# Mutating a minibinder against a GreA-like elongation factor

The target is a GreA-like transcription elongation factor from Bacteroidota: MSRGFVKEEDQEEPVLVPPRAAIPEGVTNYVTPNGLAELKQELKDLEYERAHVEAENDTEKRRAQSLIDGKINLLSERLQTARLLDSKDQPKDEIRFGARVKLTNETSGQLQEFQIVGVDEADIKKKKIAFVAPIAKAVTGRKVGEEIDFKLGNEIRKLKVLGITY

The starting design is an 83-residue minibinder: NRLREVEEALDNVLWAVILGVYDERELNIFADFFNEGLKSLKLAKKYYRIAKKGLKEKYFPYVDMMYELFKEYAEAKKEAERQ

The predicted pose of the binder on its target:
């Protein structure tokens, strides 16, 4: 009956869930012990938020719950694919996943420090970068004292590994 | 001194880009902007426009910061040469 038509969109508008940090195709979702702990804590926080949703009406409550459920689903998928790679299992004399790296620019002597971590743990303010980042790929496998020719545009920057800690 | 301070600020912005930009094409756009912008304000302005066209809007704060630092760099360099 045409006058009884109700569009699904009008009653069940989809909730847009922000995507998580991307993992390239075919790449293993490595996580540090801290990264795994943070993912688990995020799940606990979302479950708490889900249980304590307050809204002015039932429609808004269901929309808020749907958003949180979407976040939980994405996070649960990320947790299911997570592969813990602890620094205890890494060769200590070379840069691998989880390493804290100290570099110097050969010309300026400027120092840079960062930790190589999983995509969800990456945070530039904390000097944590994802293992898929170009600079992380460029230094992986190197040992203290080794030089790296890191291409930046039309120029090559000569970097030297000063330190590796786990 | 002012010149060294501006050089350090430029290097810090560049490293934030190196650590935070994962797409190599976008990283190269930033790199060209940095390398050419150090040569002159004319080139800084040219590559500022190229960067704004080639990069996502989320990167515009870094592009703007780098451009402002190129202006400071040119002033600081001119000051140092007068001594």
């Amino acid at each position: 009956m045409s006058r009884g038509f109700v569009k699904e969109e009008d009653q069940e508008e989809p909730v847009l869930v922000p995507p998580r940090a991307a993992i390239p195709e075919g790449v293993t979702n490595y996580v540090t012990p801290n990264g795994l702990a943070e993912l688990k804590q995020e799940l606990k926080d979302l479950e708490y938020e889900r249980a304590h949703v307050e809204a002015e009406n039932d429609t808004e409550k269901r929309r808020a719950q749907s958003l949180i459920d979407g976040k939980i689903n994405l996070l649960s998928e990320r947790l299911q694919t997570a592969r813990l790679l602890d620094s205890k299992d890494q060769p200590k004399d070379e840069i691998r996943f989880g390493a804290r790296v100290k570099l110097t620019n050969e010309t300026s002597g400027q120092l840079q420090e960062f930790q190589i971590v999983g995509v969800d743990e990456a945070d530039i303010k904390k000097k944590k970068i994802a293992f898929v980042a170009p600079i992380a790929k460029a230094v992986t496998g190197r040992k203290v004292g080794e030089e790296i020719d890191f291409k930046l545009g039309n120029e090559i920057r000569k970097l030297k590994v000063l330190g590796i800690t786990y | 001194n002012r010149l060294r301070e501006v050089e350090e600020a430029l290097d810090n912005v560049l490293w934030a880009v190196i650590l935070g930009v994962y797409d190599e094409r976008e990283l190269n756009i930033f790199a060209d902007f940095f390398n050419e912008g150090l040569k002159s304000l004319k080139l800084a302005k040219k590559y500022y426009r190229i960067a704004k066209k080639g990069l996502k809007e989320k990167y515009f704060p870094y592009v703007d910061m780098m451009y402002e630092l190129f202006k400071e760099y040119a002033e600081a360099k001119k000051e140092a040469e007068r001594q």

The site combines hydrophobic target residues, including Phe114, Ile129, Pro134, Ile135, Phe150 and Leu152, with polar ones such as Gln110, Glu155 and Arg157. The binder meets it with two helices and their connecting loop. Any residue numbered above 83 belongs to the target.

All structures and binding effects here are computed, and would need experiments to confirm them. Each mutant is compared with the parent sequence, meaning the best design so far, and only an improvement is carried forward.

## E8Q+W15H

Which way does binding move with E8Q+W15H?

Prediction: Sharply downward.

In the parent sequence, Trp15 on helix 1 rests against target Gln112 and Leu159, while Glu8 only grazes Gln110. The mutant cannot be placed reliably on the target. Histidine's smaller, more polar ring may be a poor substitute for tryptophan, though this pair cannot separate the two mutations.

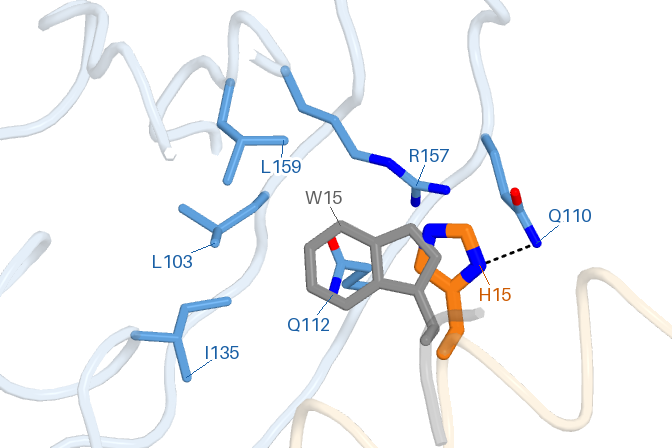
W15H near target Gln112, Ile135 and Leu159, with the old side chain gray, the new one orange and target residues blue. Each close-up shows one of several predicted models, with close polar atoms joined by dashes; the text follows the consensus of the predictions, so the two can differ.

## A16G

Would dropping A16G from the panel mean missing a better binder?

Prediction: No, drop it; expected binding falls steeply.

Alanine and glycine both just brush target Ile124, so contacts don't explain the loss. Glycine makes a backbone more flexible and may destabilize helix 1 here.

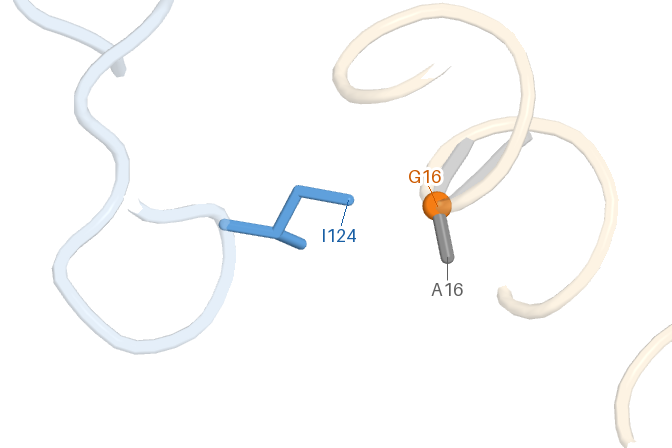
A16G beside target Ile124.

## L14F+E24K

Does L14F+E24K weaken the interaction?

Prediction: Yes, it weakens it greatly.

Binder Leu14 normally lies against target Leu152, and Glu24 on helix 2 against Pro134. No dependable bound arrangement emerges for the mutant. A bulky ring could crowd Leu152, or the charge reversal could be unfavorable, or both.

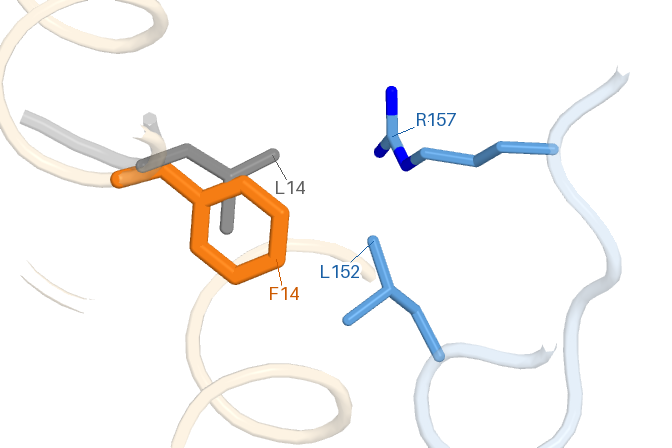
L14F laid onto the parent sequence's pose, with target Leu152 and Arg157.

## I18V+Y22P

In which direction does I18V+Y22P shift binding?

Prediction: Downward; modelled binding deteriorates.

Binder Ile18 reaches target Ile135, Phe150 and Leu152, whereas valine, one carbon smaller, misses Ile135. In the loop, Tyr22's packing against Ala130 and Ala133 gives way to glancing proline contacts. Binder Leu27 gains Phe150, but Glu24 loses Pro134. Thinner packing is a plausible cause.

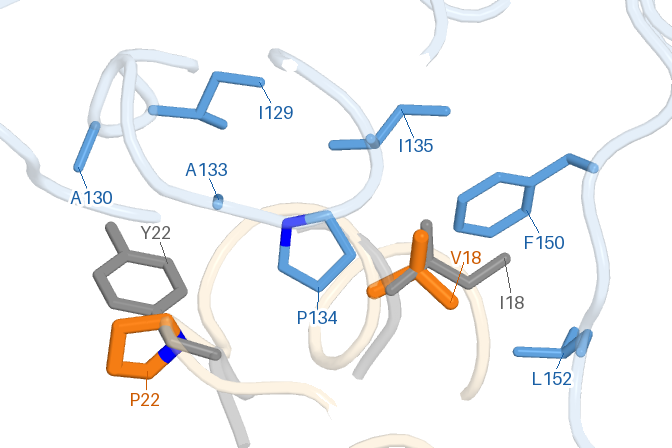
I18V+Y22P among target Ala130, Ala133, Ile135, Phe150 and Leu152.

## Y22M+L27K

If we set Y22M+L27K aside, do we lose a better binder?

Prediction: No; binding is expected to decline.

Binder Met22 keeps target Ala130 and trades Ala133 for Val119. Lys27 retains leucine's contacts with Pro134 and Leu152, adding Phe150 and a hydrogen bond to the Lys151 backbone. Other contacts appear too, but binder Ile18 loses Ile135 and Asn35 loses Glu155. The cost of placing a charge against hydrophobic residues may outweigh the gains.

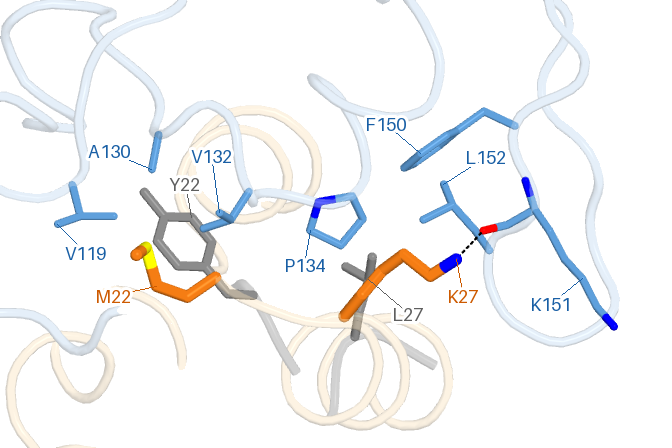
Y22M+L27K with target Val119, Ala130, Pro134, Lys151 and Leu152.

## F34L+N35T

Does F34L+N35T loosen the binder's hold?

Prediction: Yes, severely.

On helix 2, Phe34 scarcely meets target Arg157, but Asn35 hydrogen-bonds to both Arg157 and the Leu152 backbone while leaning on Glu155. The mutant's placement is uncertain. Threonine may be too short to make those bonds, although losing the neighboring ring could also matter.

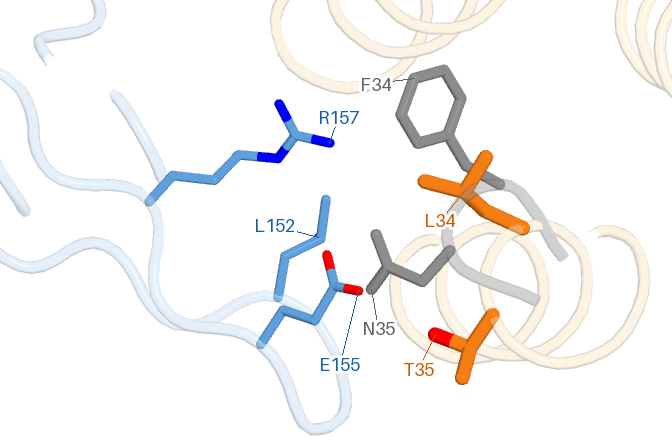
F34L+N35T facing target Leu152, Glu155 and Arg157.

## N35L

Which way does N35L move binding?

Prediction: Downward; computed binding is weaker.

Leucine is about asparagine's size and still touches target Glu155, but its side chain cannot hydrogen-bond, so the links to Arg157 and the Leu152 backbone vanish. Packing also rearranges around binder Tyr22 and Leu27. This single mutation suggests that position 35 benefits from its amide.

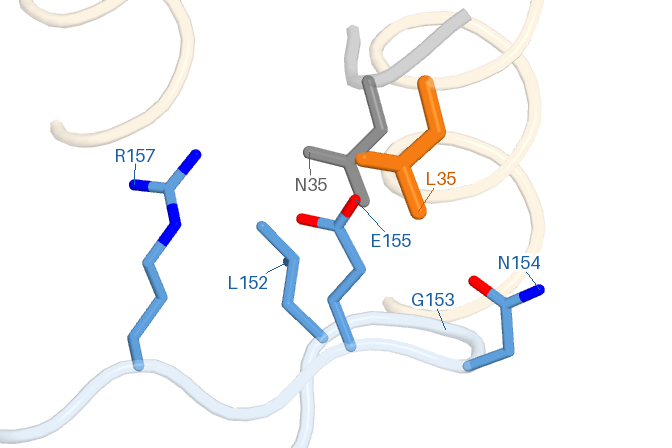
N35L alongside target Leu152, Asn154, Glu155 and Arg157.

## W15L

Would leaving out W15L cost us a better binder?

Prediction: No, leave it out; expected binding is far weaker.

With leucine replacing the ring that covers target Gln112 and Leu159, the binder finds no convincing position. This mutant isolates Trp15 and suggests that being hydrophobic is not enough: the broad, flat indole probably matters.

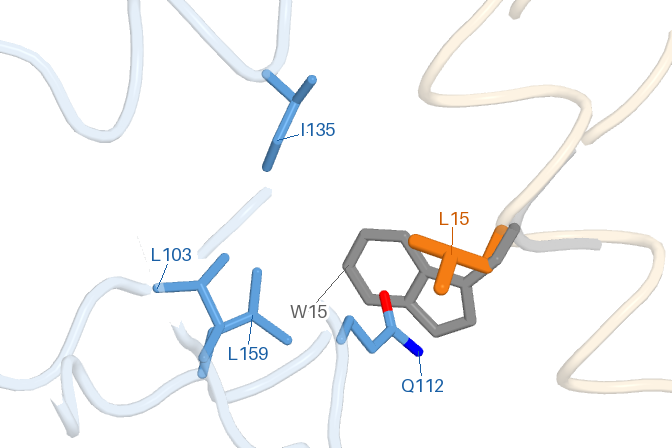
W15L amid target Leu103, Gln112, Ile135 and Leu159.

## F34Y

Does F34Y weaken the interaction?

Prediction: No, it is essentially unaffected.

Either ring only skims target Arg157, so the added hydroxyl seems to matter little. Elsewhere, binder Tyr22 trades Ala133 for target Ala21 and Val119, and Glu24 loses Pro134. The parent sequence keeps Phe34.

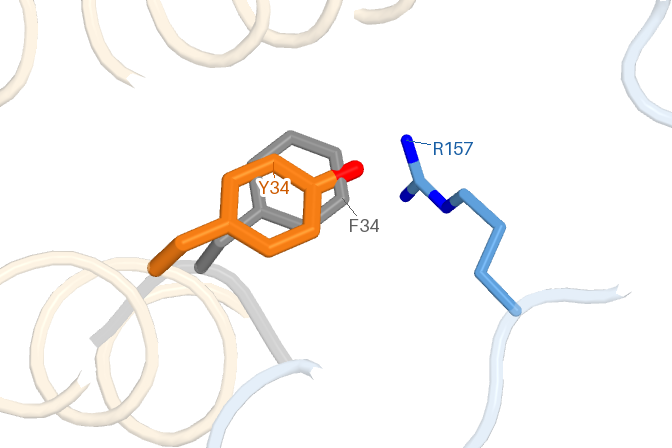
F34Y next to target Arg157.

## L19Q+D32F

Does binding go up, down or nowhere with L19Q+D32F?

Prediction: Down, by a wide margin.

Binder Leu19 nestles among target Phe114, Ile124 and Ile129, while Asp32 lightly touches Gly153 and Asn154. The mutant yields no trustworthy complex. A polar amide probably suits that oily patch poorly, but Phe32 may share the blame.

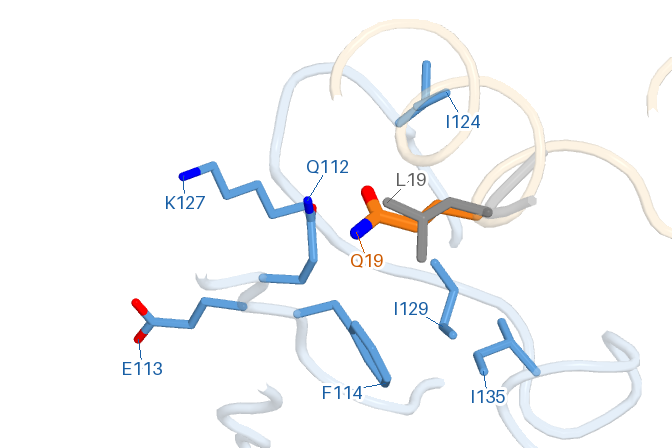
L19Q by target Phe114, Ile124 and Ile129.

## L27K+F34W

Would we miss a better binder by skipping L27K+F34W?

Prediction: No, skip it; modelled binding drops heavily.

Lys27 again reaches target Pro134, Phe150 and the Lys151 backbone, but now lacks Leu152. Trp34 remains marginal at Arg157. The binder shifts, and its Tyr22 leaves Ala130 and Ala133. Both Lys27 mutants fare poorly, hinting at a nonpolar preference, though neither tests lysine alone.

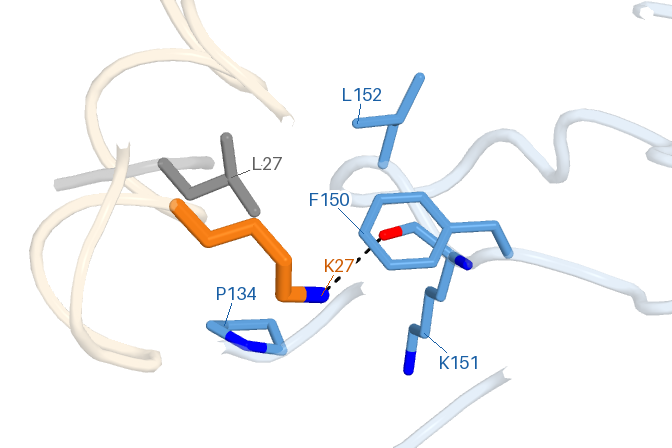
L27K with target Pro134, Phe150, Lys151 and Leu152.

## A31G

Is the interaction weaker with A31G?

Prediction: No, it tightens.

Ala31 on helix 2 presses against target Leu152, whereas glycine only brushes Leu152 and Gly153. Meanwhile, binder Asp32 gains a hydrogen bond to the backbone of target Asn154, and Asn35 and Glu36 also bond to that residue. Removing the methyl group may let the helix settle against this target loop. A31G joins the parent sequence.

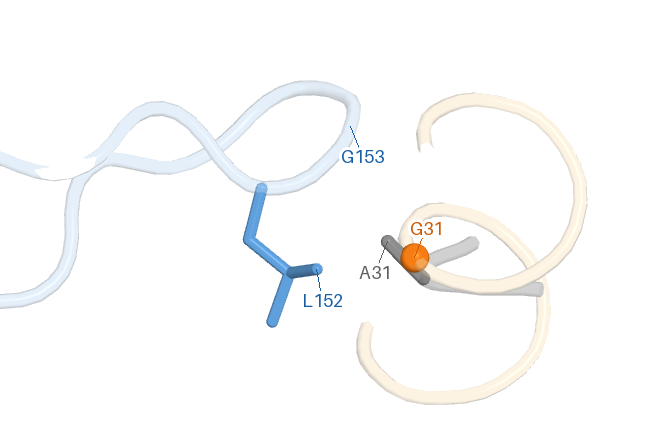
A31G opposite target Leu152 and Gly153.

## D11E+Y22R

In which direction does D11E+Y22R take binding?

Prediction: Upward; computed binding improves.

Glu11 on helix 1 keeps aspartate's contact with target Gln110 and adds a salt bridge to Arg157, plausibly through its longer reach. Arg22 holds Ala130 but not Ala133. Binder Val21 gains Pro134, while Asn28 loses its bond to the Gly153 backbone. Neither mutation can claim sole credit, and both are carried forward.

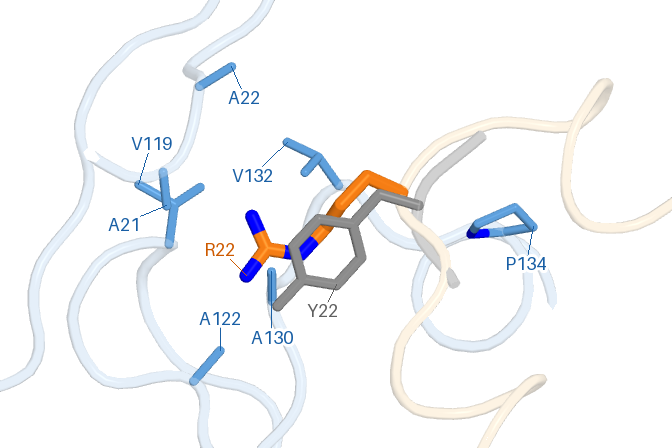
Y22R near target Val119, Ala130 and Pro134.

## W15Q+D32E

Would discarding W15Q+D32E mean losing a better binder?

Prediction: No, discard it; expected binding is much poorer.

Binder Trp15 now covers target Gln112, Ile135 and Leu159, while glutamine merely grazes Gln110 through Gln112. Glu32 still meets Gly153 but lacks aspartate's bond to the Asn154 backbone, and binder Asn12 loses its bond to Gln110. The result fits the other Trp15 replacements, although D32E may contribute.

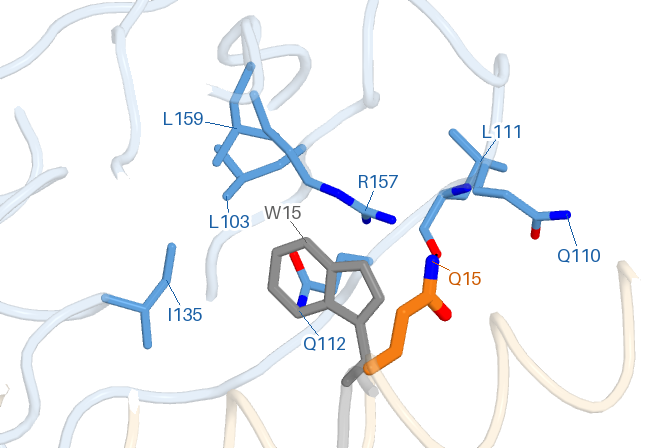
W15Q among target Gln110, Gln112, Ile135 and Leu159.

## V17F+G31A

Does V17F+G31A weaken the binder's grip?

Prediction: No, it stays about the same.

Restoring Ala31 recovers its packing against target Leu152, but binder Leu27 loses that residue, and Asp32 and Asn35 lose their bonds to Asn154. Position 17 on helix 1 has no lasting target contact either way. Phenylalanine might offset the losses indirectly, but the contacts don't show how. The parent sequence is unchanged.

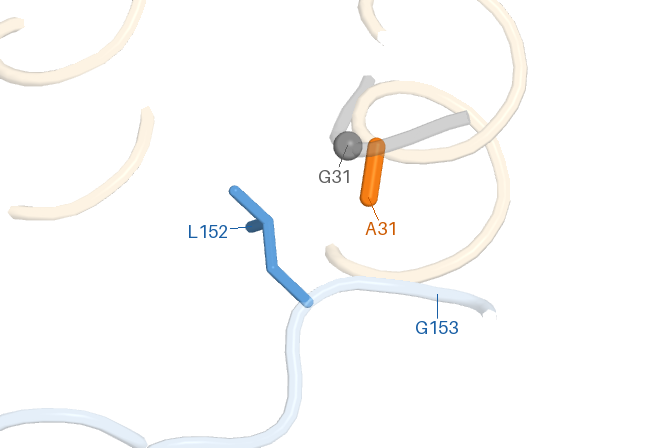
G31A beside target Leu152 and Gly153.

## E11D+N28D

Which way does binding go with E11D+N28D?

Prediction: Neither way to any real degree.

Asp11 gives up the salt bridge to target Arg157 but hydrogen-bonds to Gln110. On helix 2, Asp28 turns a faint contact with Lys151 into a salt bridge. Binder Arg22 and Asn35 add bonds to the Val119 backbone and Arg157, respectively. Gains and losses may cancel, and neither mutation is kept.

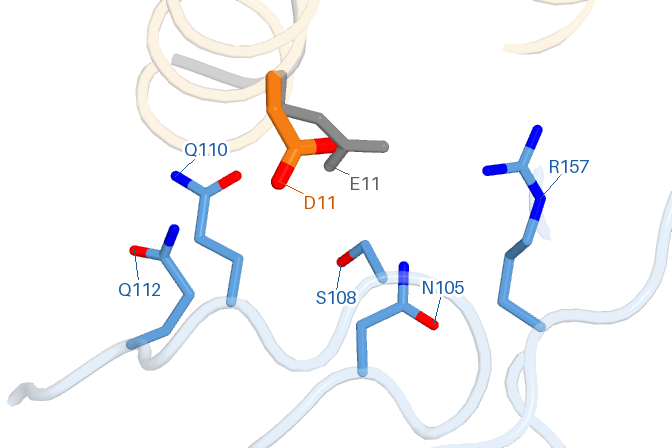
E11D with target Asn105, Gln110 and Arg157.

## V17F+G20E

Would cutting V17F+G20E from the panel mean missing a better binder?

Prediction: Yes, keep it; it is expected to bind better.

Position 17 still has no stable target contact, and Glu20, like glycine, only skims Ile124. Elsewhere, binder Leu19 regains packing against Ile124, and Asn28 recovers its bond to the Gly153 backbone. Replacing glycine may steady helix 1, or Phe17 may help the binder's own packing. Both enter the parent sequence.

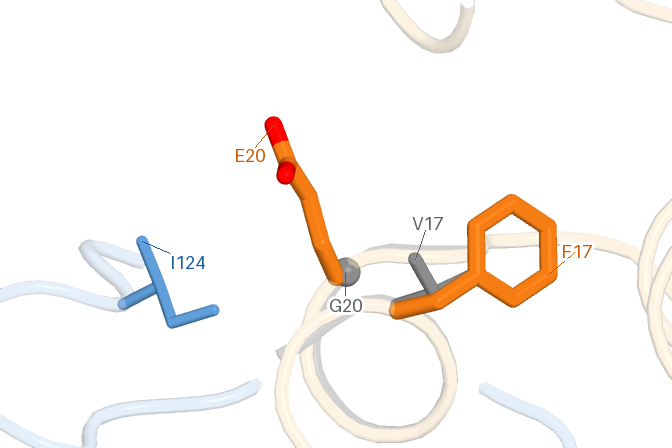
V17F+G20E with target Ile124.

## E11F+D32P

Does E11F+D32P weaken the interaction?

Prediction: Yes, modelled binding declines.

Binder Glu11 now hydrogen-bonds to target Asn105, rests on Gln110 and pairs with Arg157; phenylalanine manages only light contact with the last two. Pro32 touches Gly153 but loses the Asn154 backbone bond, and may distort helix 2, where Asn28 and Glu36 also lose hydrogen bonds. Neither mutation is retained.

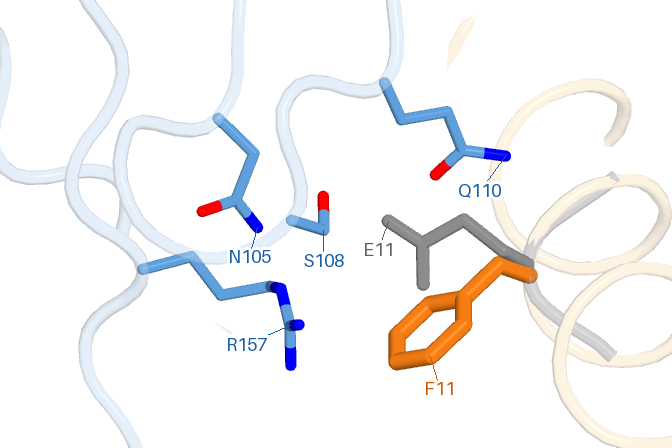
E11F near target Asn105, Gln110 and Arg157.

## The final design and what this target wants

The best design carries D11E+V17F+G20E+Y22R+A31G. It has a confidently modelled interface and is predicted to bind far better than the start.

Its sequence is: NRLREVEEALENVLWAFILEVRDERELNIFGDFFNEGLKSLKLAKKYYRIAKKGLKEKYFPYVDMMYELFKEYAEAKKEAERQ

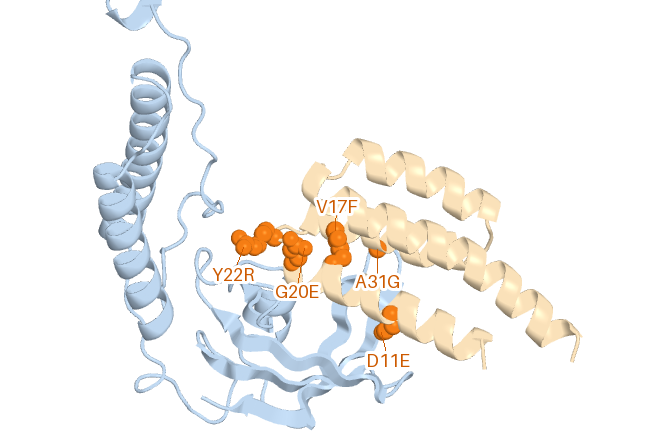
The whole final complex, with the target pale blue, the binder pale orange and side chains that differ from the start as orange spheres.

The predictions favor a hydrophobic center built around a large aromatic residue, binder Trp15, lying against target Gln112, Ile135 and Leu159. Aliphatic side chains complete it: binder Leu14, Ile18 and Leu27 gather around target Leu152, while Leu19 meets Phe114, Ile124 and Ile129. In the binder's loop, Val21 and Arg22 cover Pro134 and Ala130.

Around that center, they favor well-placed polar groups. Binder Glu11 reaches target Asn105 and Arg157, although aspartate does about as well when accompanied by Asp28. Asn35 supplies an amide for the Leu152 backbone, and a tiny Gly31 appears to help Asp32, Asn35 and Glu36 engage target Asn154. Phe17 and Glu20 are favored as a pair despite little direct contact.

They disfavor a smaller residue at binder position 15, leucine at 35 and glycine at 16, so glycine's value depends on where it sits. With less certainty, because these mutations come only in pairs, they also argue against polar side chains at 19 and 27, extra bulk at 14, a nonpolar ring at 11 and proline at 22 or 32.